The target was a VOC family protein from Acinetobacter.

Target sequence: MRTRPRYFIYKGNLADMSNCFHLAYNVRDLNQCRDFYTKVLGCIEGRSTKTWIDLNFFGHQLSLHLGEPFSVSNTGLVDKYKVPMPHLGLILPMKEWEKLAQNLVAHHIQFIIPPSIRFKGKPGEQAIMFFSDPSGNPIEIKGFSNMTSIFAK

Starting minibinder sequence: MKIDSSKYKGPGFKPFLPLLQVLVSLRGFSEEEANEIIGKFLEKNPEARKALSALISALEKGIDEEELRERIIELQKVLIELLLKEADEERR

The two are predicted to dock like this:
């Protein structure tokens, strides 16, 4: 019996072996949130039924279920903002973050924390924006110019 | 034409407000500075001003609100990109 050369075995997509995050939460109106996540945030719809939908959320799996959303409360101040808890967070490269911010502004999104860039032009350059989906689920999108800075001390 | 954010307060679709918001939020201009930049930009691009105004007029008449909103949003995305490019070049 012949074994394949190592290069033929490598034909598989390495992304098929990667881990991804999974999160699920309730929304009050599945169709309204389907439109928000796909048309405004650019998620890709996967499987769905009348009561739930799976989304490709920037390479992670987000599942929306029809029901009462979780309770949200604010922290004390983190920097100068009260932060909604719990929340979904995503970190993007700065160019993708800015493109998403422009799209959200064009859609008249009401921000909890409006788009802003801190330490512009410096190694620690980062951006933030914070908003809610139509059911009140909080979402934070961060942007970094240097992705290795995400875990800097 | 000058954009007065107070003139567009209240519910509904505000077609010129996104231009103001990106200059203020993403580039740090004051509202007065942003309005001056937008005014110059729209003077240089009268077809864009006319197209946006026509789409808003149709929306106010109740014509197919959802499809019309999508067309307005797509135009706004293009205008935002051009506006920010022009604003960035003037800062140099």
């Amino acid at each position: 019996m012949r074994t394949r050369p190592r290069y033929f075995i490598y034909k598989g997509n390495l992304a098929d072996m990667s881990n991804c995050f999974h999160l699920a939460y309730n929304v009050r109106d599945l169709n309204q949130c389907r439109d928000f996540y796909t048309k405004v945030l650019g998620c890709i719809e996967g499987r769905s039924t009348k009561t739930w939908i799976d989304l490709n959320f920037f390479g992670h799996q987000l599942s929306l279920h029809l029901g009462e959303p979780f309770s949200v409360s604010n922290t004390g101040l983190v920097d100068k903002y009260k932060v909604p808890m719990p929340h979904l967070g995503l970190i993007l490269p700065m160019k993708e973050w800015e493109k998403l911010a422009q799209n959200l502004v064009a859609h008249h999104i009401q921000f909890i924390i409006p788009p802003s860039i801190r330490f512009k032009g410096k190694p620690g350059e980062q951006a933030i924006m914070f908003f809610s989906d139509p059911s009140g689920n909080p979402i934070e999108i961060k942007g970094f110019s240097n992705m290795t800075s995400i875990f800097a001390k | 034409m000058k954009i007065d954010s107070s003139k567009y307060k209240g519910p509904g679709f505000k077609p010129f407000l996104p231009l103001l918001q990106v200059l203020v939020s993403l580039r740090g201009f004051s509202e007065e500075e942003a309005n001056e930049i937008i005014g110059k930009f729209l003077e240089k691009n009268p077809e864009a001003r006319k197209a946006l105004s026509a789409l808003i007029s149709a929306l106010e008449k109740g014509i197919d609100e959802e499809e019309l909103r999508e067309r307005i949003i797509e135009l706004q995305k293009v205008l935002i990109e051009l506006l920010l490019k022009e604003a960035d070049e003037e800062r140099r």

All structures and binding outcomes here were predicted by computation, and none was measured.

The first mutant carried two changes to the binder, L59Y in helix 3 and Q76L in helix 4. L59 had no steady contact with the target, and Q76 only grazed target A106 and H108. With these changes, the complex was predicted to form more readily. Y59 packed against target H108 and hydrogen-bonded to it, while L76 and the neighboring K77 rested on target A106. Binder F13 and K14 let go of their packing and backbone hydrogen bond to H108, respectively, and L26 left target P115. Tyrosine plausibly suited the polar histidine ring and leucine the alanine methyl group, though their contributions could not be separated. This mutant became the baseline, the design on which further changes were made.

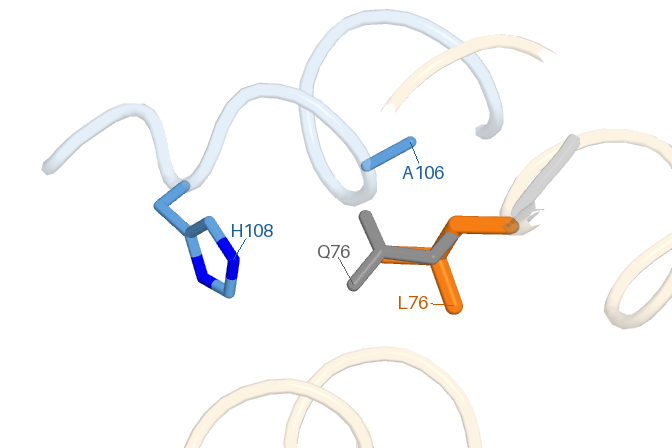
Binder Q76L is shown by target A106 and H108, with the old side chain gray, the new one orange and target residues blue. Dashes in these pictures mark polar contacts in a single prediction; the text goes by what most predictions agree on, which may be fewer bonds.

R49K exchanged one positive side chain for another in helix 3, where R49 made no lasting target contact. The model suggested that this left affinity far lower than before, and it found no reliable binding arrangement. The contacts offered no explanation, and the change was dropped.

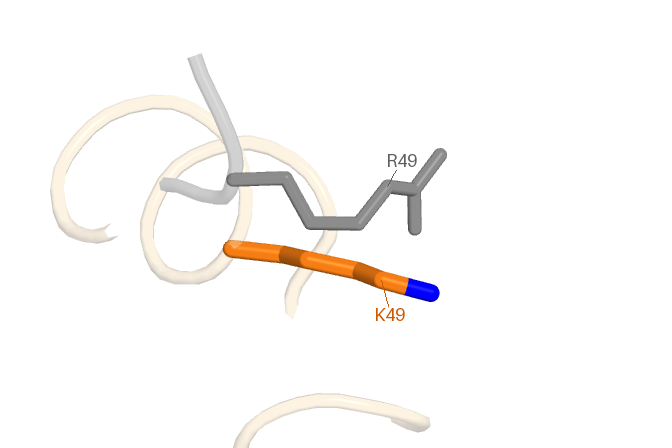
Binder R49K is shown, with no target residue near enough to draw.

Next came S25M in helix 1 with V78A in helix 4. S25 lay against target P115 and hydrogen-bonded to its backbone, whereas V78 had no regular partner on the target. This mutant was predicted to perform far worse than the baseline. The binder sat differently, with M25 just brushing target P114 and P115 and A78 making no steady contact. Methionine may have fitted the prolines poorly, but V78A could also have contributed.

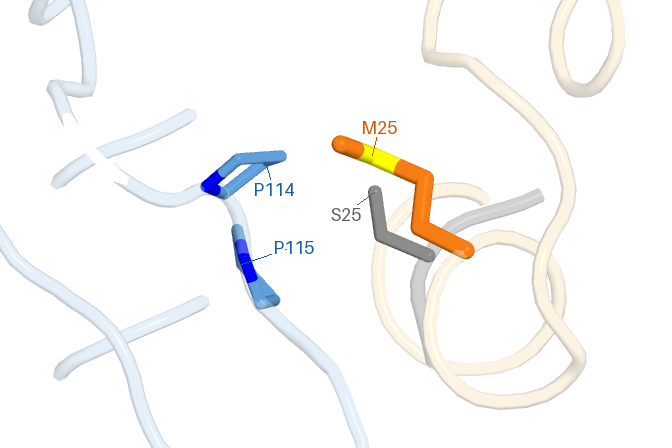
Binder S25M is shown by target P114 and P115.

F16Y added a hydroxyl group to a helix 1 ring that had no steady hold on the target. The complex was expected to form far more readily. Y16 made no steady target contact either, so the interface did not explain the gain; an effect on the binder's own structure was one possibility. F16Y joined the baseline.

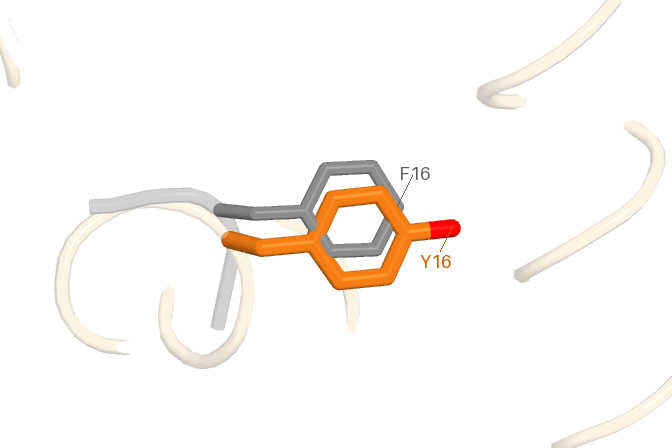
Binder F16Y is shown, with no target residue in drawing range.

S25M was then made alone, again replacing the serine that packed and hydrogen-bonded at target P115. Modelled affinity fell far below the baseline, and the binder could not be placed with confidence. Methionine was therefore enough to cause a loss without V78A, perhaps because its flexible chain gave up the hydrogen bond without supplying good packing in return.

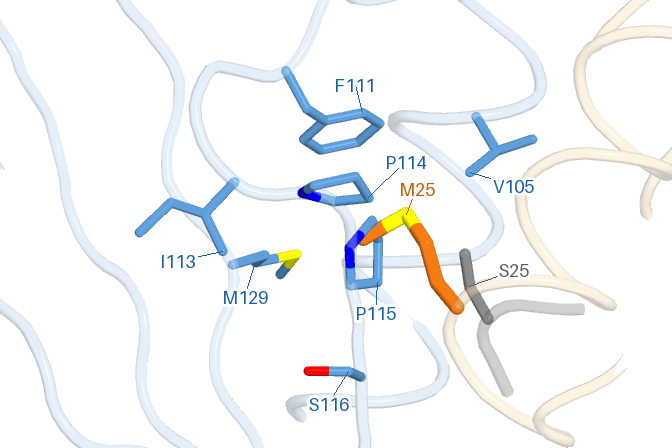
Binder S25M, laid onto the earlier design's pose, is shown by target residues including V105, P114, P115 and S116.

The next mutant combined V22L and L76I. Binder V22 packed against target V105, and L76 against target A106. In the prediction it performed far worse than the baseline, with no trustworthy arrangement of the complex. Both changes preserved hydrophobic character, so size or branching may have mattered against this target helix, although neither change was tested alone.

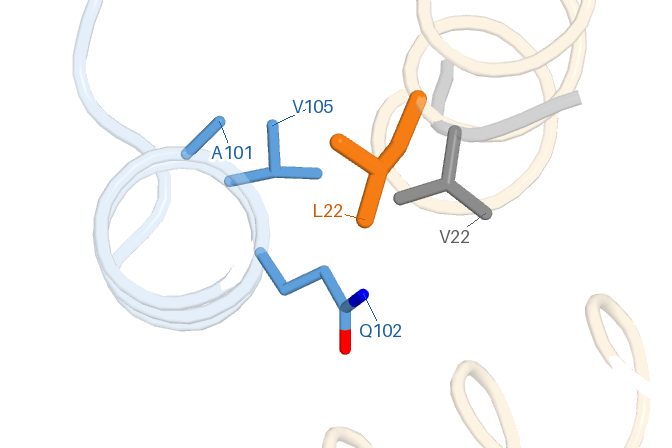
Binder V22L, overlaid on the earlier design's pose, is shown by target A101, Q102 and V105.

R49K returned, now paired with L68A in helix 4. Neither original residue touched the target consistently. The complex was predicted to form about as readily as before, and the baseline was kept. K49 and A68 also made no steady contact. The earlier loss with R49K did not recur, but both F16Y and L68A were now present, and the contacts gave no reason for the difference.

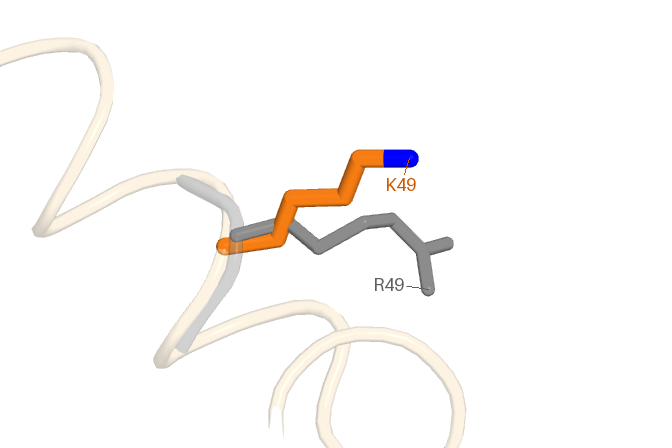
Binder R49K is shown, with no target residue close by.

S25M was next combined with R92Q. S25 held target P115, while R92, at the binder's C-terminus, had no stable target contact. The model put affinity far lower than before. The binder took up a different position, and neither M25 nor Q92 engaged the target steadily. As S25M had already done harm alone, it was the likelier cause.

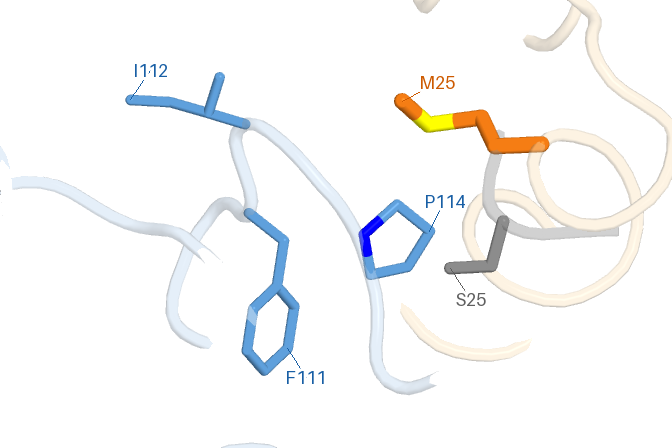
Binder S25M is shown by target F111, I112 and P114, with the old binder laid onto the new pose.

P15A replaced a helix 1 proline that had no sustained target contact. This mutant was computed to perform worse than the baseline. A15 made no steady contact itself, but binder K14 traded its packing on target H108 for a backbone hydrogen bond, and K77 came off target A106. Proline restricts the backbone, so it may have helped to position its neighbor.

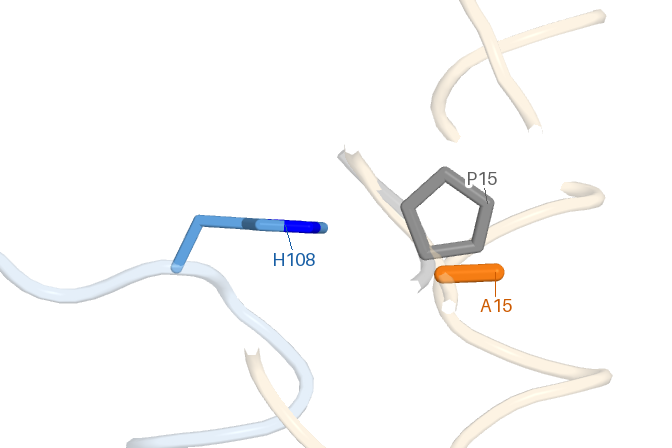
Binder P15A is shown near target H108.

E74Q and L76W were both changes in helix 4. E74 had no steady target partner, and L76 rested on target A106. The complex was expected to form far less readily. Q74 stayed out of contact, while W76 reached target H108 as well as A106. Elsewhere, binder K14 lost target H108, P18 lost V105, and I73 lost A106. The bulky indole may have crowded its neighbors off the surface, though a role for E74Q was not excluded.

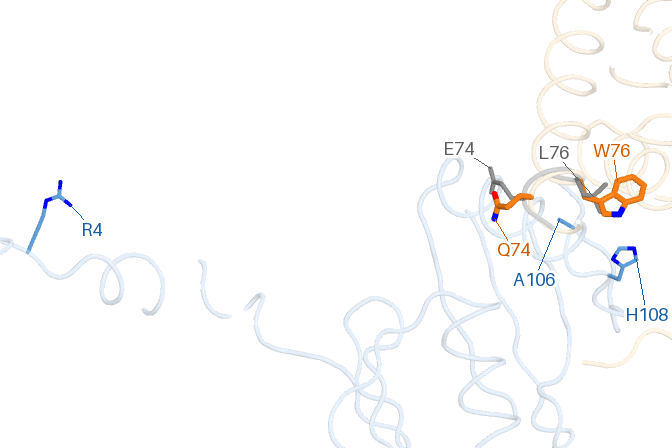
Binder L76W and E74Q are shown with target R4, A106 and H108.

Q21K was made together with E74W. Binder Q21 packed on target V105, whereas E74 did not engage the target. Predicted affinity ended far lower than before. Neither new residue made steady contact, the binder shifted, and its K77 and I80 both left target A106. A charged lysine may have been a poor partner for the nonpolar valine, but the tryptophan could equally have been involved.

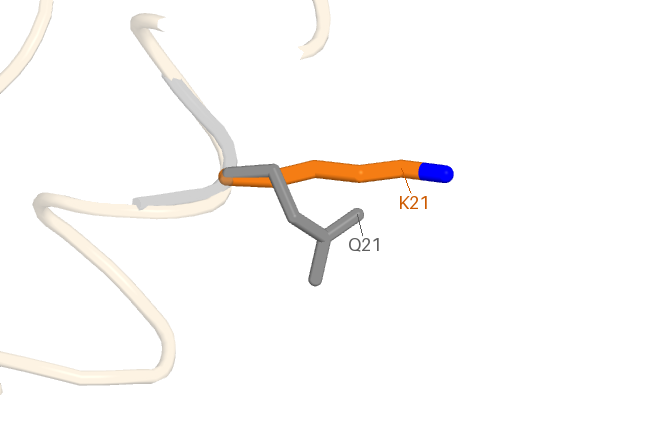
Binder Q21K is shown with the old binder laid onto the new pose and no target residue near enough to draw.

L68A was then made alone, shortening a side chain with no regular target contact. The mutant was predicted to perform far worse than the baseline. A68 made no steady contact, yet binder K14 lost target H108, and P18 lost both V105 and H108. Altered packing within the binder was conceivable, but the same change had been tolerated alongside R49K, so the result remained unexplained.

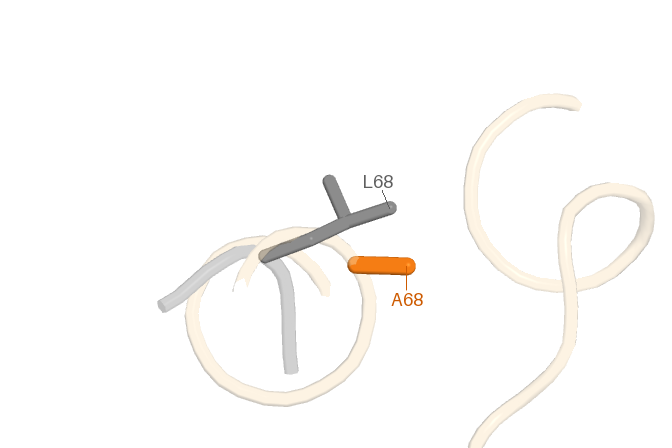
Binder L68A is shown with the old binder placed on the new pose and no target residue in range.

R27H and K77R altered two charged residues. Binder R27 formed a salt bridge with target E98, while also lying near the like-charged target K120. Binder K77 hydrogen-bonded to target N103 and packed on A106. The complex was computed to form far less readily. H27 had no steady contact, and R77 merely packed against N103. Histidine is shorter than arginine and mostly uncharged, which probably cost the salt bridge; that loss, the missing hydrogen bond, or both could have accounted for the drop.

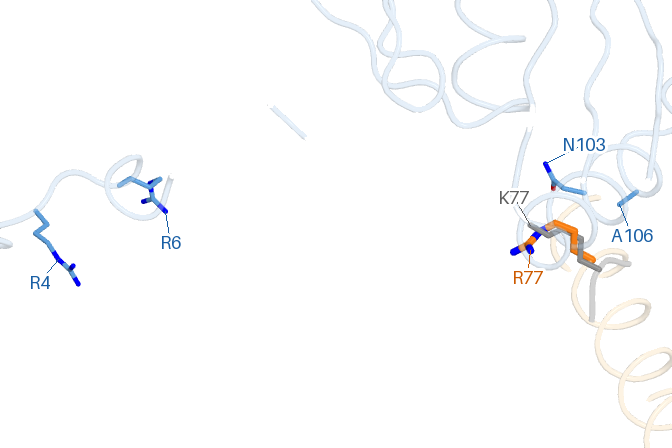
Binder K77R is shown by target R4, R6, N103 and A106.

P18I was paired with Y59R. Binder P18 lay on target V105 and H108, and Y59 both packed against and hydrogen-bonded to H108. The model suggested a large fall in affinity. I18 touched target V105 and A106 instead, R59 had no steady contact, and binder I73 left A106. Both changes withdrew support from target H108, a plausible shared reason for the loss.

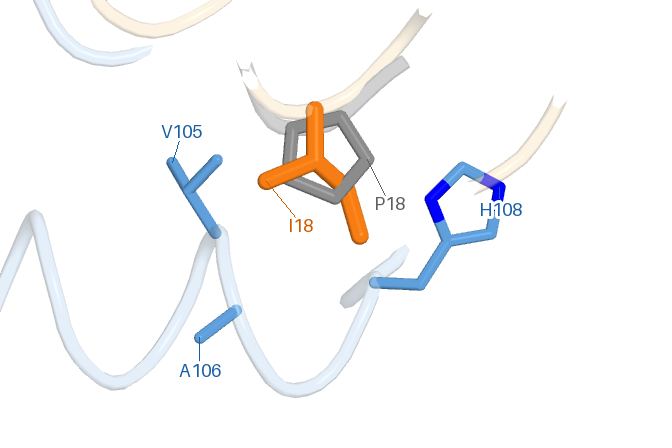
Binder P18I is shown by target V105, A106 and H108.

S25Y came with E74R. S25 packed on target P115 and hydrogen-bonded to its backbone, while E74 had no lasting target contact. This mutant was predicted to perform better than the baseline. Y25 gave up the hydrogen bond but packed against both target P114 and P115; R74 made no steady contact. Aromatic rings often stack well on proline, which may explain why tyrosine fared differently from methionine, although the charge reversal at position 74 could also have helped. Both changes entered the baseline.

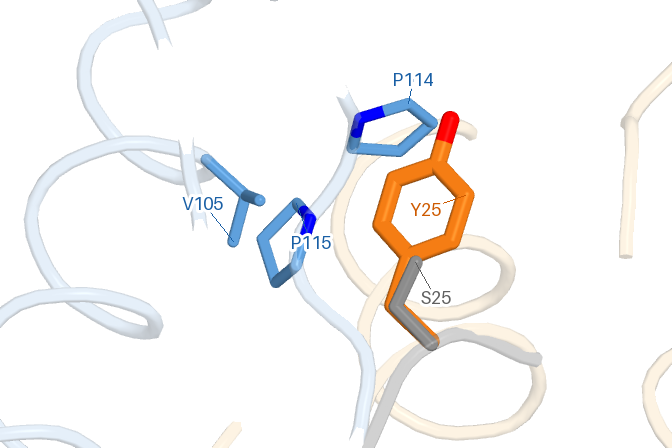
Binder S25Y is shown by target V105, P114 and P115.

L26A and L76R replaced two leucines. Binder L26 packed against target W97 and A101, and L76 against target A106. The complex was expected to form far less readily, and no dependable placement emerged. Shrinking one leucine and putting a charge in place of the other probably removed hydrophobic packing, though the blame could not be divided. Neither change was kept.

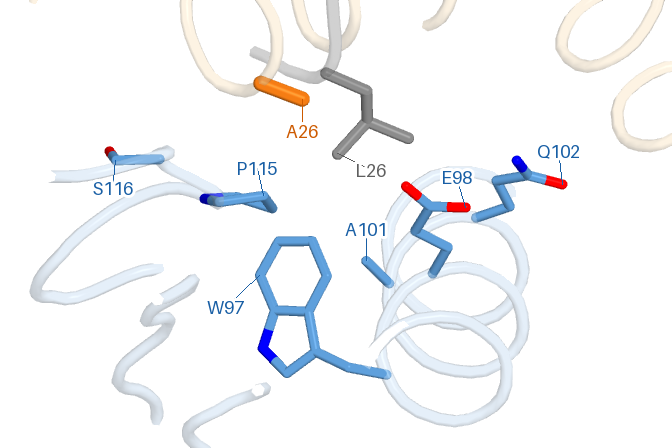
Binder L26A is shown by target residues including W97, E98, A101 and P115.

R91Q removed a positive charge near the end of helix 4, where R91 lay close to target K120. The model left affinity about where it was. Q91 had no steady contact, and binder K77 lost its packing on target A106. The repulsion may have been weak to begin with, as it often is between flexible surface side chains. The baseline retained R91.

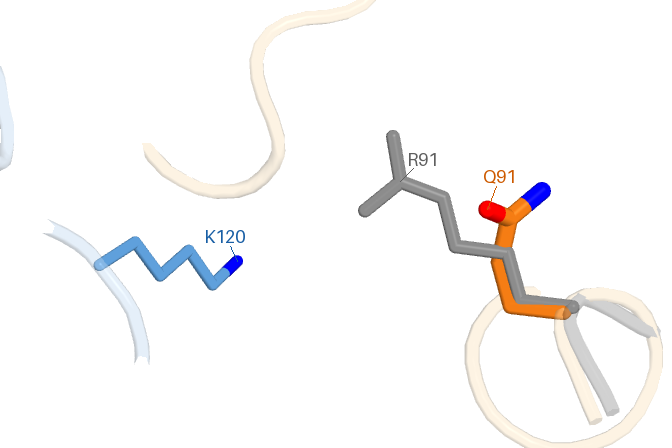
Binder R91Q is shown near target K120.

P18R was combined with K50S in helix 3. Binder P18 rested on target V105, A106 and H108, while K50 had no steady target partner. This mutant was predicted to perform far worse than the baseline. R18 packed on V105 and H108 and hydrogen-bonded to H108 and the V105 backbone; S50 stayed out of contact. However, binder K14 lost target H108, Q21 lost V105, and I73 lost A106. The new hydrogen bonds may not have repaid the disturbed packing, though K50S was not tested separately.

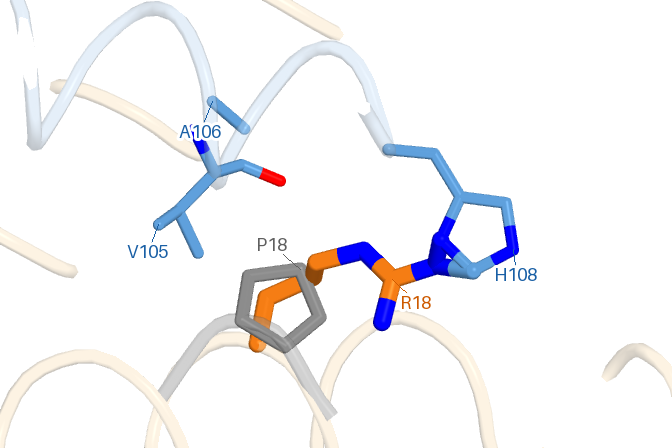
Binder P18R is shown by target V105, A106 and H108.

The best design overall carried F16Y, S25Y, L59Y, E74R and Q76L. It was predicted to bind far better than the starting design, with a confidently modelled interface.

Final sequence: MKIDSSKYKGPGFKPYLPLLQVLVYLRGFSEEEANEIIGKFLEKNPEARKALSALISAYEKGIDEEELRERIIRLLKVLIELLLKEADEERR

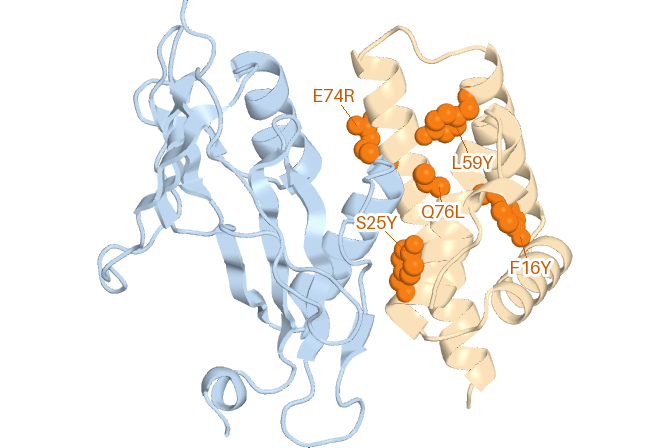
The whole final complex is shown with the target pale blue, the binder pale orange and the side chains that differ from the start as orange spheres.

Overall, the predictions favored close, largely nonpolar packing along the target helix from W97 to H107 and at the adjoining H108. Binder L26 covered target W97 and A101, P18 and Q21 met V105, I73, L76 and I80 gathered around A106, and I80 and L84 lay on Q102. Tyrosines appeared suited to binder position 59, against target H108, and position 25, against target P114 and P115, though each arrived with another change. The favored design also kept polar partners: binder R27 for target E98, K77 for target N103, and E66, which was never varied, for target K39.

The clearest things to avoid were methionine at binder position 25 and, less severely, alanine in place of P15. Mutants replacing P18 or L76 also fared badly in the predictions, always with a second change, and new contacts did not rescue those that lost neighboring ones. Away from direct contact, the predictions strongly favored Y16 and gave context-dependent results for R49K and L68A, so such positions could not be assumed free to vary.